# Shaping a minibinder against an SRPBCC family protein

A histidine on a loop of the target, an SRPBCC family protein from Actinomycetes, is the landmark of this binding site. The first helix of a 74-residue minibinder and the loop after it gather around this histidine, while the binder's third helix lies along a helical, largely acidic surface. Nothing here rests on measurement: all structures and effects on binding are computed predictions.

Target sequence: MRVQLTGHVNVPQPATDSLQLFTPRGEERWVPGWKPRFPEPAPDDTAPGTVFETTGHGETTTWVVIDRTPDRVSYARVTPGSRAGTVTVQARDTTVEVTYDLTALSAAAEPALEEFAAGYGDFLKGWEAAIAEAGLA

Starting binder: SEEERELYRRAMREFYEKYMNPGGFPVEFDPETVEDDIEELEEFLEYLEKAGFPDSFINQVKFVLRLARRIRDQ

Structure prediction before any mutation:
Amino acid sequence: MRVQLTGHVNVPQPATDSLQLFTPRGEERWVPGWKPRFPEPAPDDTAPGTVFETTGHGETTTWVVIDRTPDRVSYARVTPGSRAGTVTVQARDTTVEVTYDLTALSAAAEPALEEFAAGYGDFLKGWEAAIAEAGLA
Amino acid sequence: SEEERELYRRAMREFYEKYMNPGGFPVEFDPETVEDDIEELEEFLEYLEKAGFPDSFINQVKFVLRLARRIRDQ
């Protein structure tokens, strides 16, 4: 099973400056439980090739920065036995466009991926709310 | 009100800490214990609906509850 999910998040203007909220260290400011660990020192946490890990509920996800431009940041990510794919954040005029492209790595992961897909719009609304709650909007 | 916003913050934080992985992906439920999670989510959802929480948060709870029920019924 593979899903490709695209939606928008309203962000402070200009949207290119708001991309800093969607970096490993930027997300610490507003994402509950987000604690990126860098196996190697990463002064620039979005330099292409940078690796970091996040852990929650017995899972560890490995992230690799694929690309970073003034208006775009993208990541590959793998949660072994569950799901793998990419996350891309693209600045648009007054929003960022967020694309999750995920493949289930097991049949057991498919129900969670289906519910994530069904709730994707509400998930992104949750990002807007969390950013605002952190005083960043 | 300020108290309503504080209740919202606490409810969101507790839900995310218990039922969501970092980045907002739902946890993998254990079929042997998922019935307790279902009962807790059903009670929480009833509270949220009566208290008039935002639909986007209520819907996230509903998706996680639907996942838990699917795991129970496998």
């Amino acid at each position: 099973m593979r899903v490709q999910l695209t939606g928008h998040v309203n962000v402070p203007q200009p949207a290119t400056d708001s991309l800093q909220l969607f970096t490993p260290r930027g997300e610490e400011r507003w994402v509950p439980g987000w604690k990126p660990r860098f196996p190697e020192p990463a002064p620039d946490d979005t330099a292409p090739g940078t690796v970091f890990e996040t852990t929650g509920h017995g899972e560890t996800t490995t992230w690799v920065v694929i690309d970073r431009t003034p208006d775009r940041v993208s990541y590959a990510r793998v949660t072994p036995g569950s799901r793998a794919g990419t996350v891309t954040v693209q600045a648009r005029d007054t929003t960022v466009e967020v694309t999750y492209d995920l493949t289930a790595l097991s049949a057991a992961a498919e129900p969670a991926l289906e519910e994530f897909a069904a709730g994707y719009g509400d998930f992104l609304k949750g990002w807007e709310a969390a950013i605002a709650e952190a005083g960043l909007a | 009100s300020e108290e309503e916003r504080e209740l919202y913050r606490r409810a969101m934080r507790e839900f995310y800490e218990k039922y969501m992985n970092p980045g907002g992906f739902p946890v993998e439920f254990d079929p042997e214990t998922v019935e307790d999670d279902i009962e807790e989510l059903e009670e929480f959802l009833e509270y949220l609906e009566k208290a008039g929480f935002p639909d986007s948060f209520i819907n996230q709870v509903k998706f996680v509850l639907r996942l838990a029920r699917r795991i129970r019924d496998q």

Each mutant is built on, and compared with, the parent sequence, meaning the best design so far. All changes are in the binder.

## The binder's loop

The first mutant is F25E/E28M. In the parent sequence, F25 rests against target R83, A112, L113 and F116, and E28 lies near the like-charged target E59. Carrying these changes, the modelled complex appears less stable, and the parent stays.

E25 forms salt bridges with target R77 and R83 but leaves A112 and L113, while M28 meets target A108 and A109. The new charge pairs probably fail to repay the lost aromatic packing, although either change could be responsible.

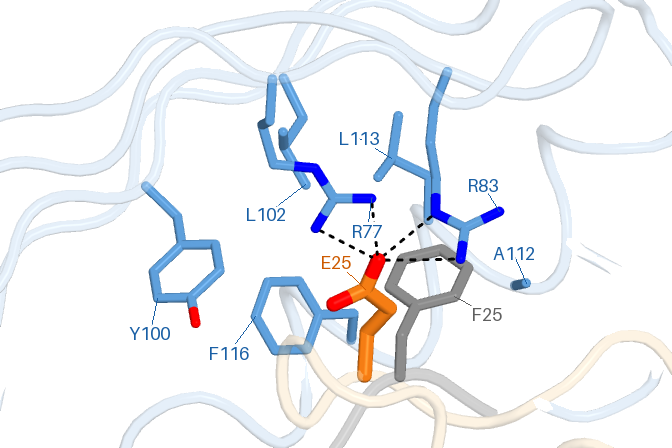
F25E near target R77, R83, L113 and F116, with the old side chain gray, the new one orange and target residues blue. Only one of the repeated predictions is pictured each time, with dashes for its possible hydrogen bonds; only those that persist from model to model count as bonds in the text.

G24V/F25L replaces the same phenylalanine along with G24, which grazes target F116 and F123. Predicted binding comes out far weaker than for the parent sequence. No reliable arrangement of the complex emerges, so contacts cannot explain the loss. Branched valine may strain the loop, or leucine may fill the ring's space poorly.

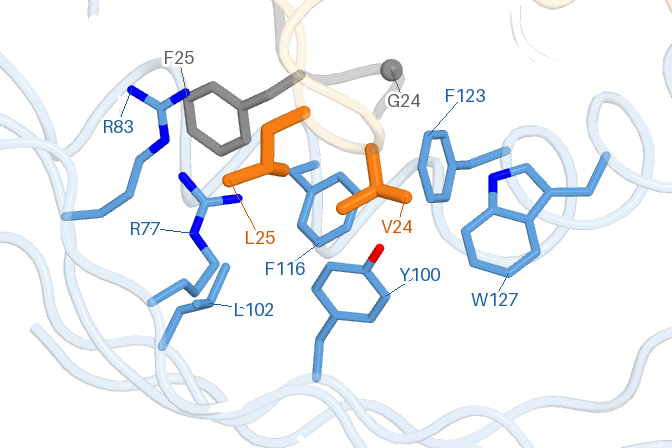
G24V/F25L with target R83, Y100, F116, F123 and W127.

G24Y/L67R alters that glycine and, on the third helix, L67, which contacts target P111, A112 and E115. In terms of predicted binding, this is a large step backward. The binder cannot be placed with confidence. Tyrosine may crowd the loop, and arginine may suit the leucine's largely nonpolar contact poorly.

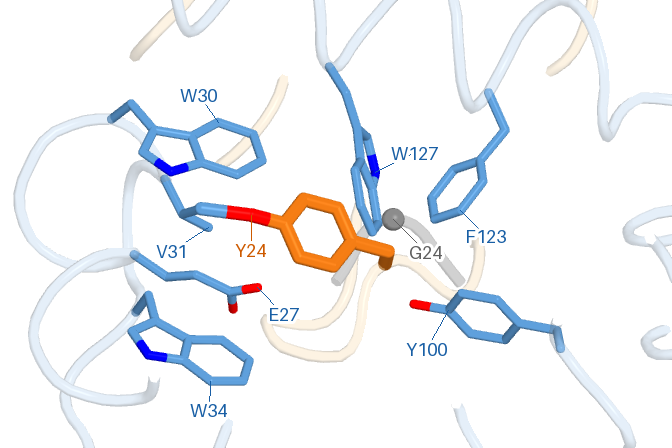
G24Y with target W30, V31, W34, F123 and W127.

## The first helix and the adjoining loop

Y16N replaces a tyrosine that only brushes target H57. Introducing it lowers the computed affinity. N16 remains at the fringe of target P32 and H57, so direct contacts explain little. The large ring may help support the binder's own structure.

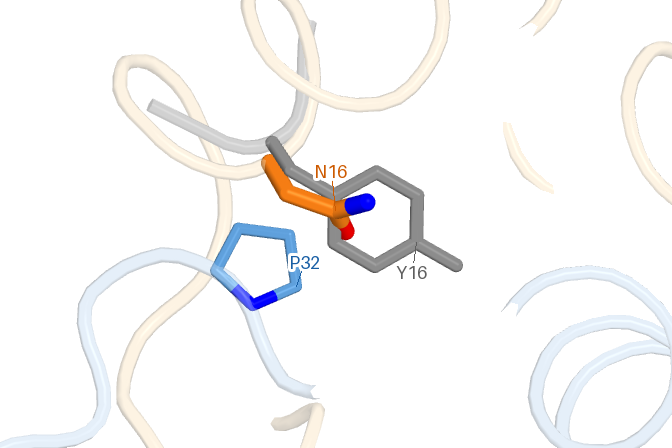
Y16N beside target P32.

R5N/Y16Q changes the same tyrosine together with R5, which lies just within reach of target E133. With both in place, the binder is predicted to fall far short of the parent sequence. Its position on the target is uncertain. The result fits a need for a ring at position 16, though R5N may contribute.

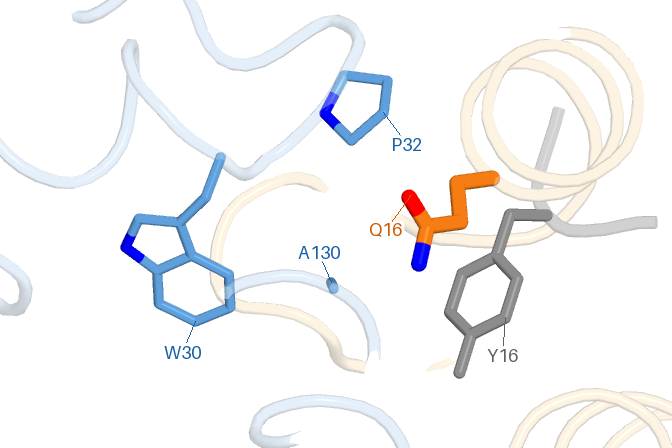
Y16Q with target W30, P32 and A130.

In R9K/G24M, the outgoing arginine forms a salt bridge with target E133, and the glycine sits lightly against target F116 and F123. We would expect this mutant to bind far more weakly than the parent sequence, which is still the starting design. No dependable complex is obtained. Since lysine preserves the charge, the added side chain at position 24 is the likelier cause.

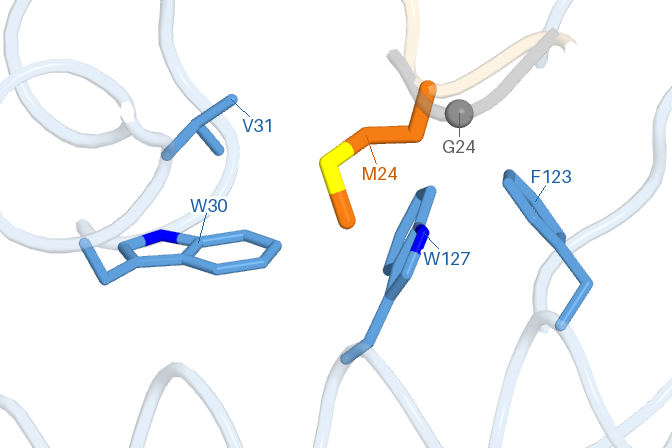
G24M with target W30, V31, F123 and W127.

M12R replaces a methionine that has no lasting contact with the target. Carrying it, the modelled complex appears far more stable, and this mutant becomes the parent sequence.

R12 lies against target A130, while binder R9 loses its salt bridge to target E133. Arginine's long chain plausibly adds packing and brings positive charge toward an acidic helix, although it forms no salt bridge of its own.

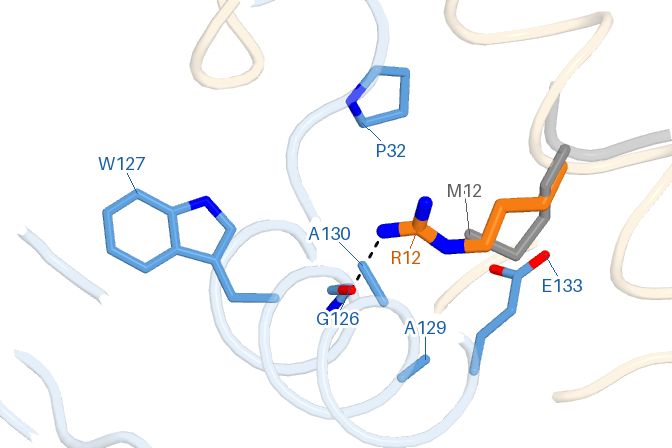
M12R with target W127, A129, A130 and E133.

E17H/M20R changes residues that both make backbone hydrogen bonds with target H57. Computed binding comes out far weaker than for the new parent sequence. Those bonds survive, and binder F63 even gains contact with target D122, so the contacts leave the loss unexplained. The shift toward positive charge may unsettle the end of the helix.

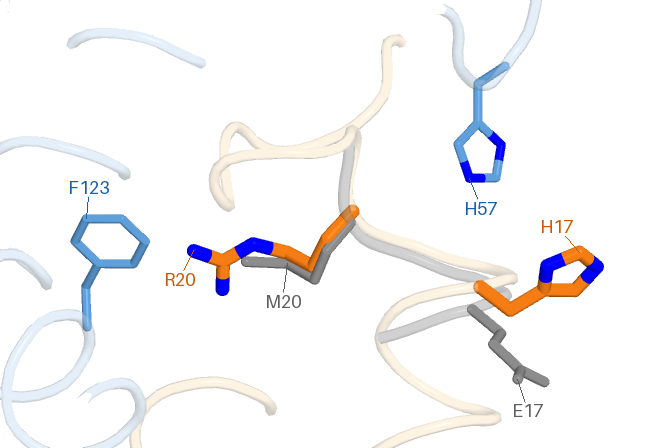
E17H/M20R near target H57 and F123.

## The third helix

V27A/S56F changes a loop valine touching target H57 and a third-helix serine touching target D122 and K125. In terms of predicted binding, it improves on the parent sequence, and both changes are carried forward.

A27 still meets target H57. F56 keeps the serine's partners and extends to target G126 and A129, while binder N59 gains a hydrogen bond to target D122. Glycine and alanine leave a shallow surface that a flat ring can cover, making S56F the likelier contributor, though it is not tested alone.

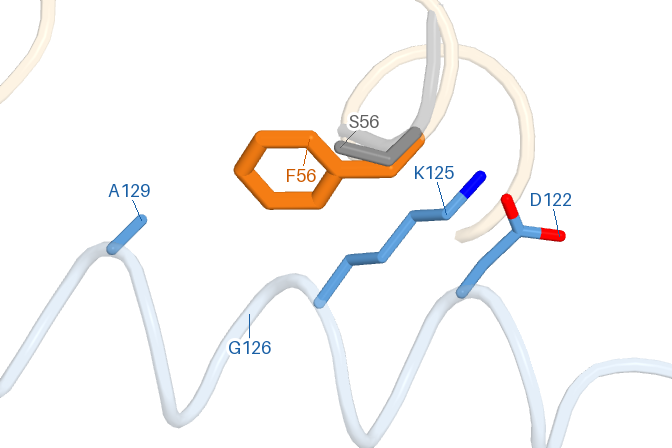
S56F with target D122, K125, G126 and A129.

F56I/L67F exchanges that ring for isoleucine and enlarges the leucine lying on target P111, A112 and E115. Introducing the pair sharply reduces predicted affinity, and no trustworthy binding geometry remains. Isoleucine may cover the shallow patch poorly, or phenylalanine may be too bulky at position 67.

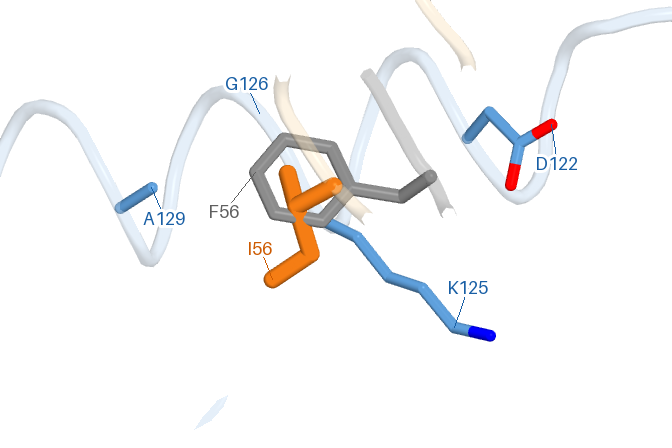
F56I with target D122, K125, G126 and A129.

F63W enlarges a ring seated on target A118 and G119. With it in place, the binder is predicted to underperform the parent sequence by a wide margin. W63 contacts target E115, F116 and G119, and the hydrogen bond from binder N59 to target D122 disappears. The larger indole probably disturbs the close fit between the helices.

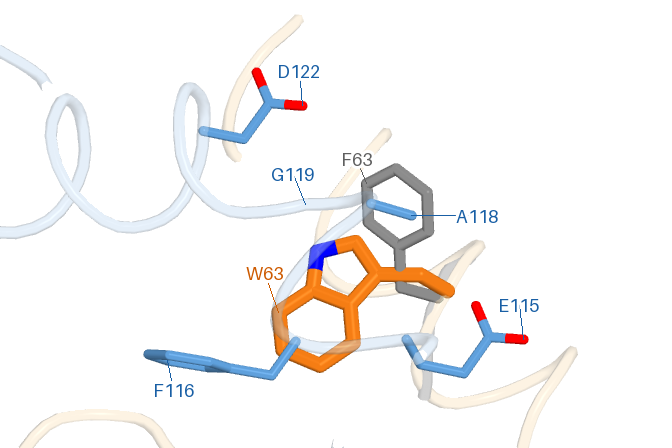
F63W with target E115, F116, A118, G119 and D122.

## Around the target's histidine

Y16W replaces the tyrosine, which now skims target P32, H57 and G126. We would expect binding on par with the parent sequence, which is retained. W16 makes only slight contact with target H57. Set beside the asparagine and glutamine mutants, this suggests that aromatic bulk matters here more than any particular target contact.

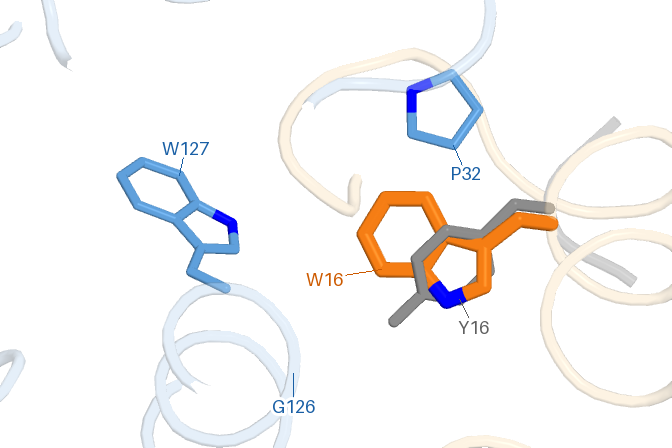
Y16W near target P32, G126 and W127.

E4K/N21Q changes a glutamate without a regular target partner and a loop asparagine that hydrogen-bonds to target E59. Carrying both, the modelled complex appears more stable, and they join the parent sequence.

Q21 keeps the bond to target E59, adds one to the backbone of target G56, and nestles against target G56, H57 and E59. Binder G23 gains a backbone hydrogen bond to target W127. Glutamine's extra reach is a plausible cause, although K4, despite making no steady contact, could help through overall charge.

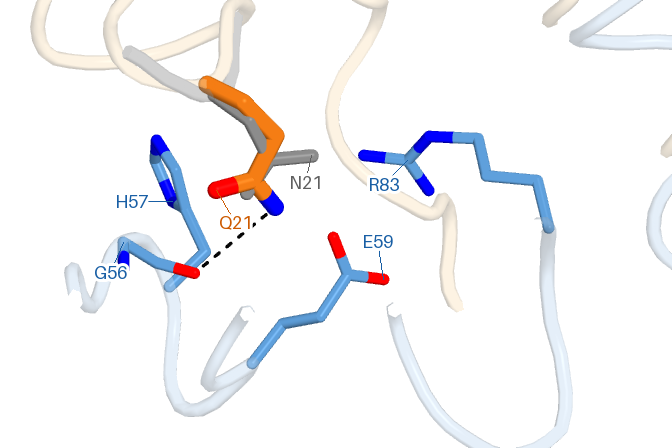
N21Q with target G56, H57, E59 and R83.

## Facing the target's helices

G23M puts a side chain on the glycine whose backbone bonds to target W127. Predicted binding comes out far weaker than for the parent sequence. The mutant has no convincing placement on the target. The loop may lack room for methionine or need a backbone shape that favors glycine.

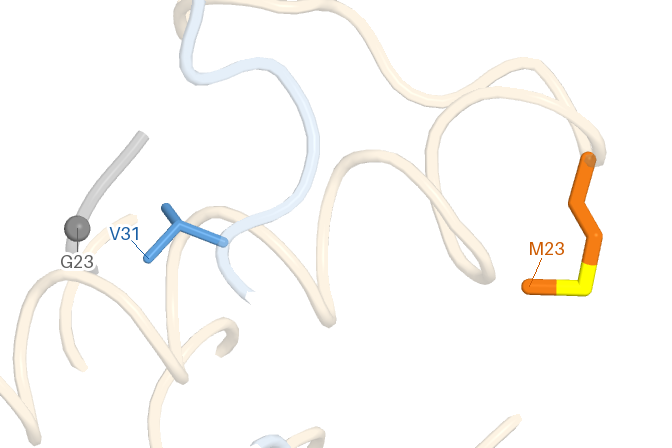
G23M laid onto the earlier design's pose, near target V31.

F25E/F57L replaces the ring resting on target R83, A112, L113 and F116, along with a third-helix phenylalanine that makes no consistent target contact. In terms of computed binding, it is a large step backward.

E25 again pairs with target R77 and R83, and it touches target Y100, F116 and F123. Binder E17 and M20 lose their backbone bonds to target H57, while binder K18 gains one. Glutamate appears to shift the loop, and F57L may also weaken the binder's core.

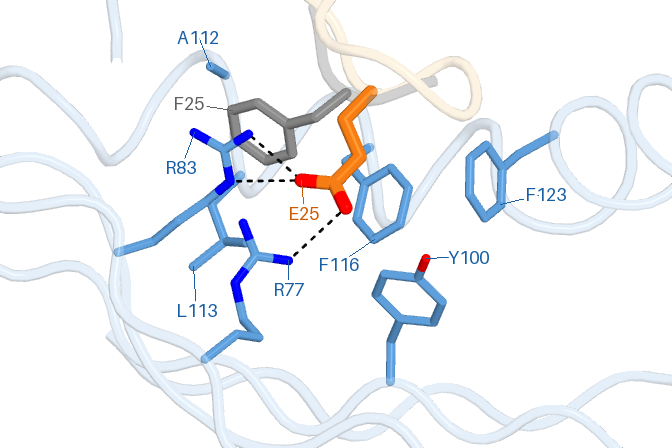
F25E with target R77, R83, Y100, F116 and F123.

F63N puts a small amide in place of the ring on target A118 and G119. Introducing it leaves predicted affinity about unchanged, and the parent sequence stands. N63 leans on target E115 and hydrogen-bonds to its backbone, while binder N59 loses its bond to target D122. The new bond may offset the losses, without the crowding suspected for tryptophan.

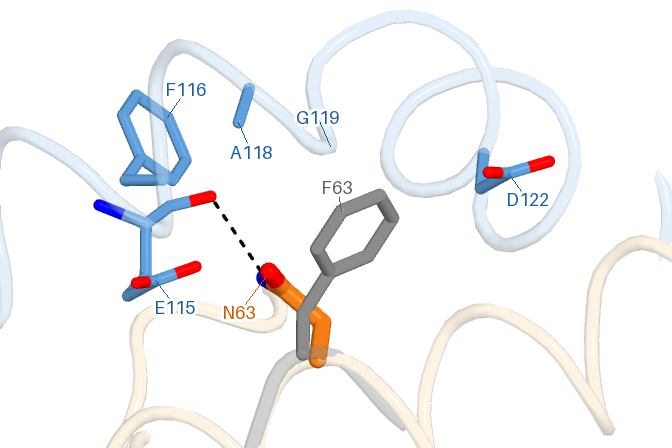
F63N with target E115, A118, G119 and D122.

## The whole interface

The best design overall carries E4K/M12R/N21Q/V27A/S56F. It is predicted to bind far better than the starting design, and its interface is modelled with confidence.

Final binder: SEEKRELYRRARREFYEKYMQPGGFPAEFDPETVEDDIEELEEFLEYLEKAGFPDFFINQVKFVLRLARRIRDQ

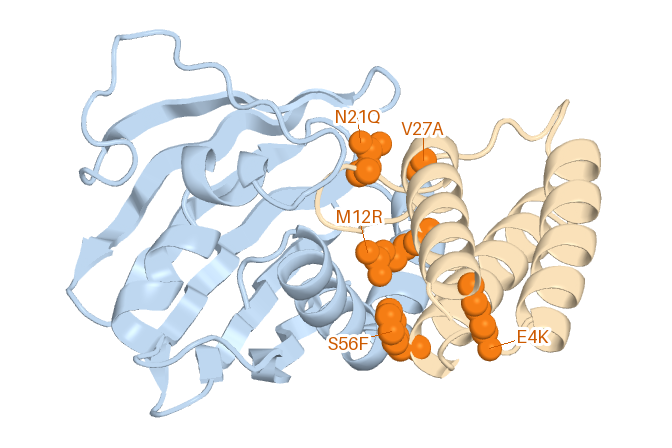
The final complex, with the target pale blue, the binder pale orange and side chains that differ from the start as orange spheres.

On the binder's first helix, the predictions favor arginine at position 12 against target A130, the only gain traced to a single change, and an aromatic residue at 16. They favor keeping binder E17 and M20 beside target H57. In the loop, they favor glutamine at 21 reaching target G56 and E59, glycine at 23 and 24, and phenylalanine at 25 against target L113 and F116. The evidence for positions 17, 20, 21, 24 and 25 comes only from paired changes.

On the third helix, the favored design has phenylalanine at 56 over target G126 and A129, and leucine at 67, both also judged from pairs. Position 63 accepts phenylalanine or asparagine. Binder R66 and R70, never varied, supply positive charge opposite target E114 and E115. The predictions argue against adding side chains to the loop glycines, placing small polar residues at 16, enlarging 63 to tryptophan, or trading the ring at 25 for a negative charge, even one that makes salt bridges.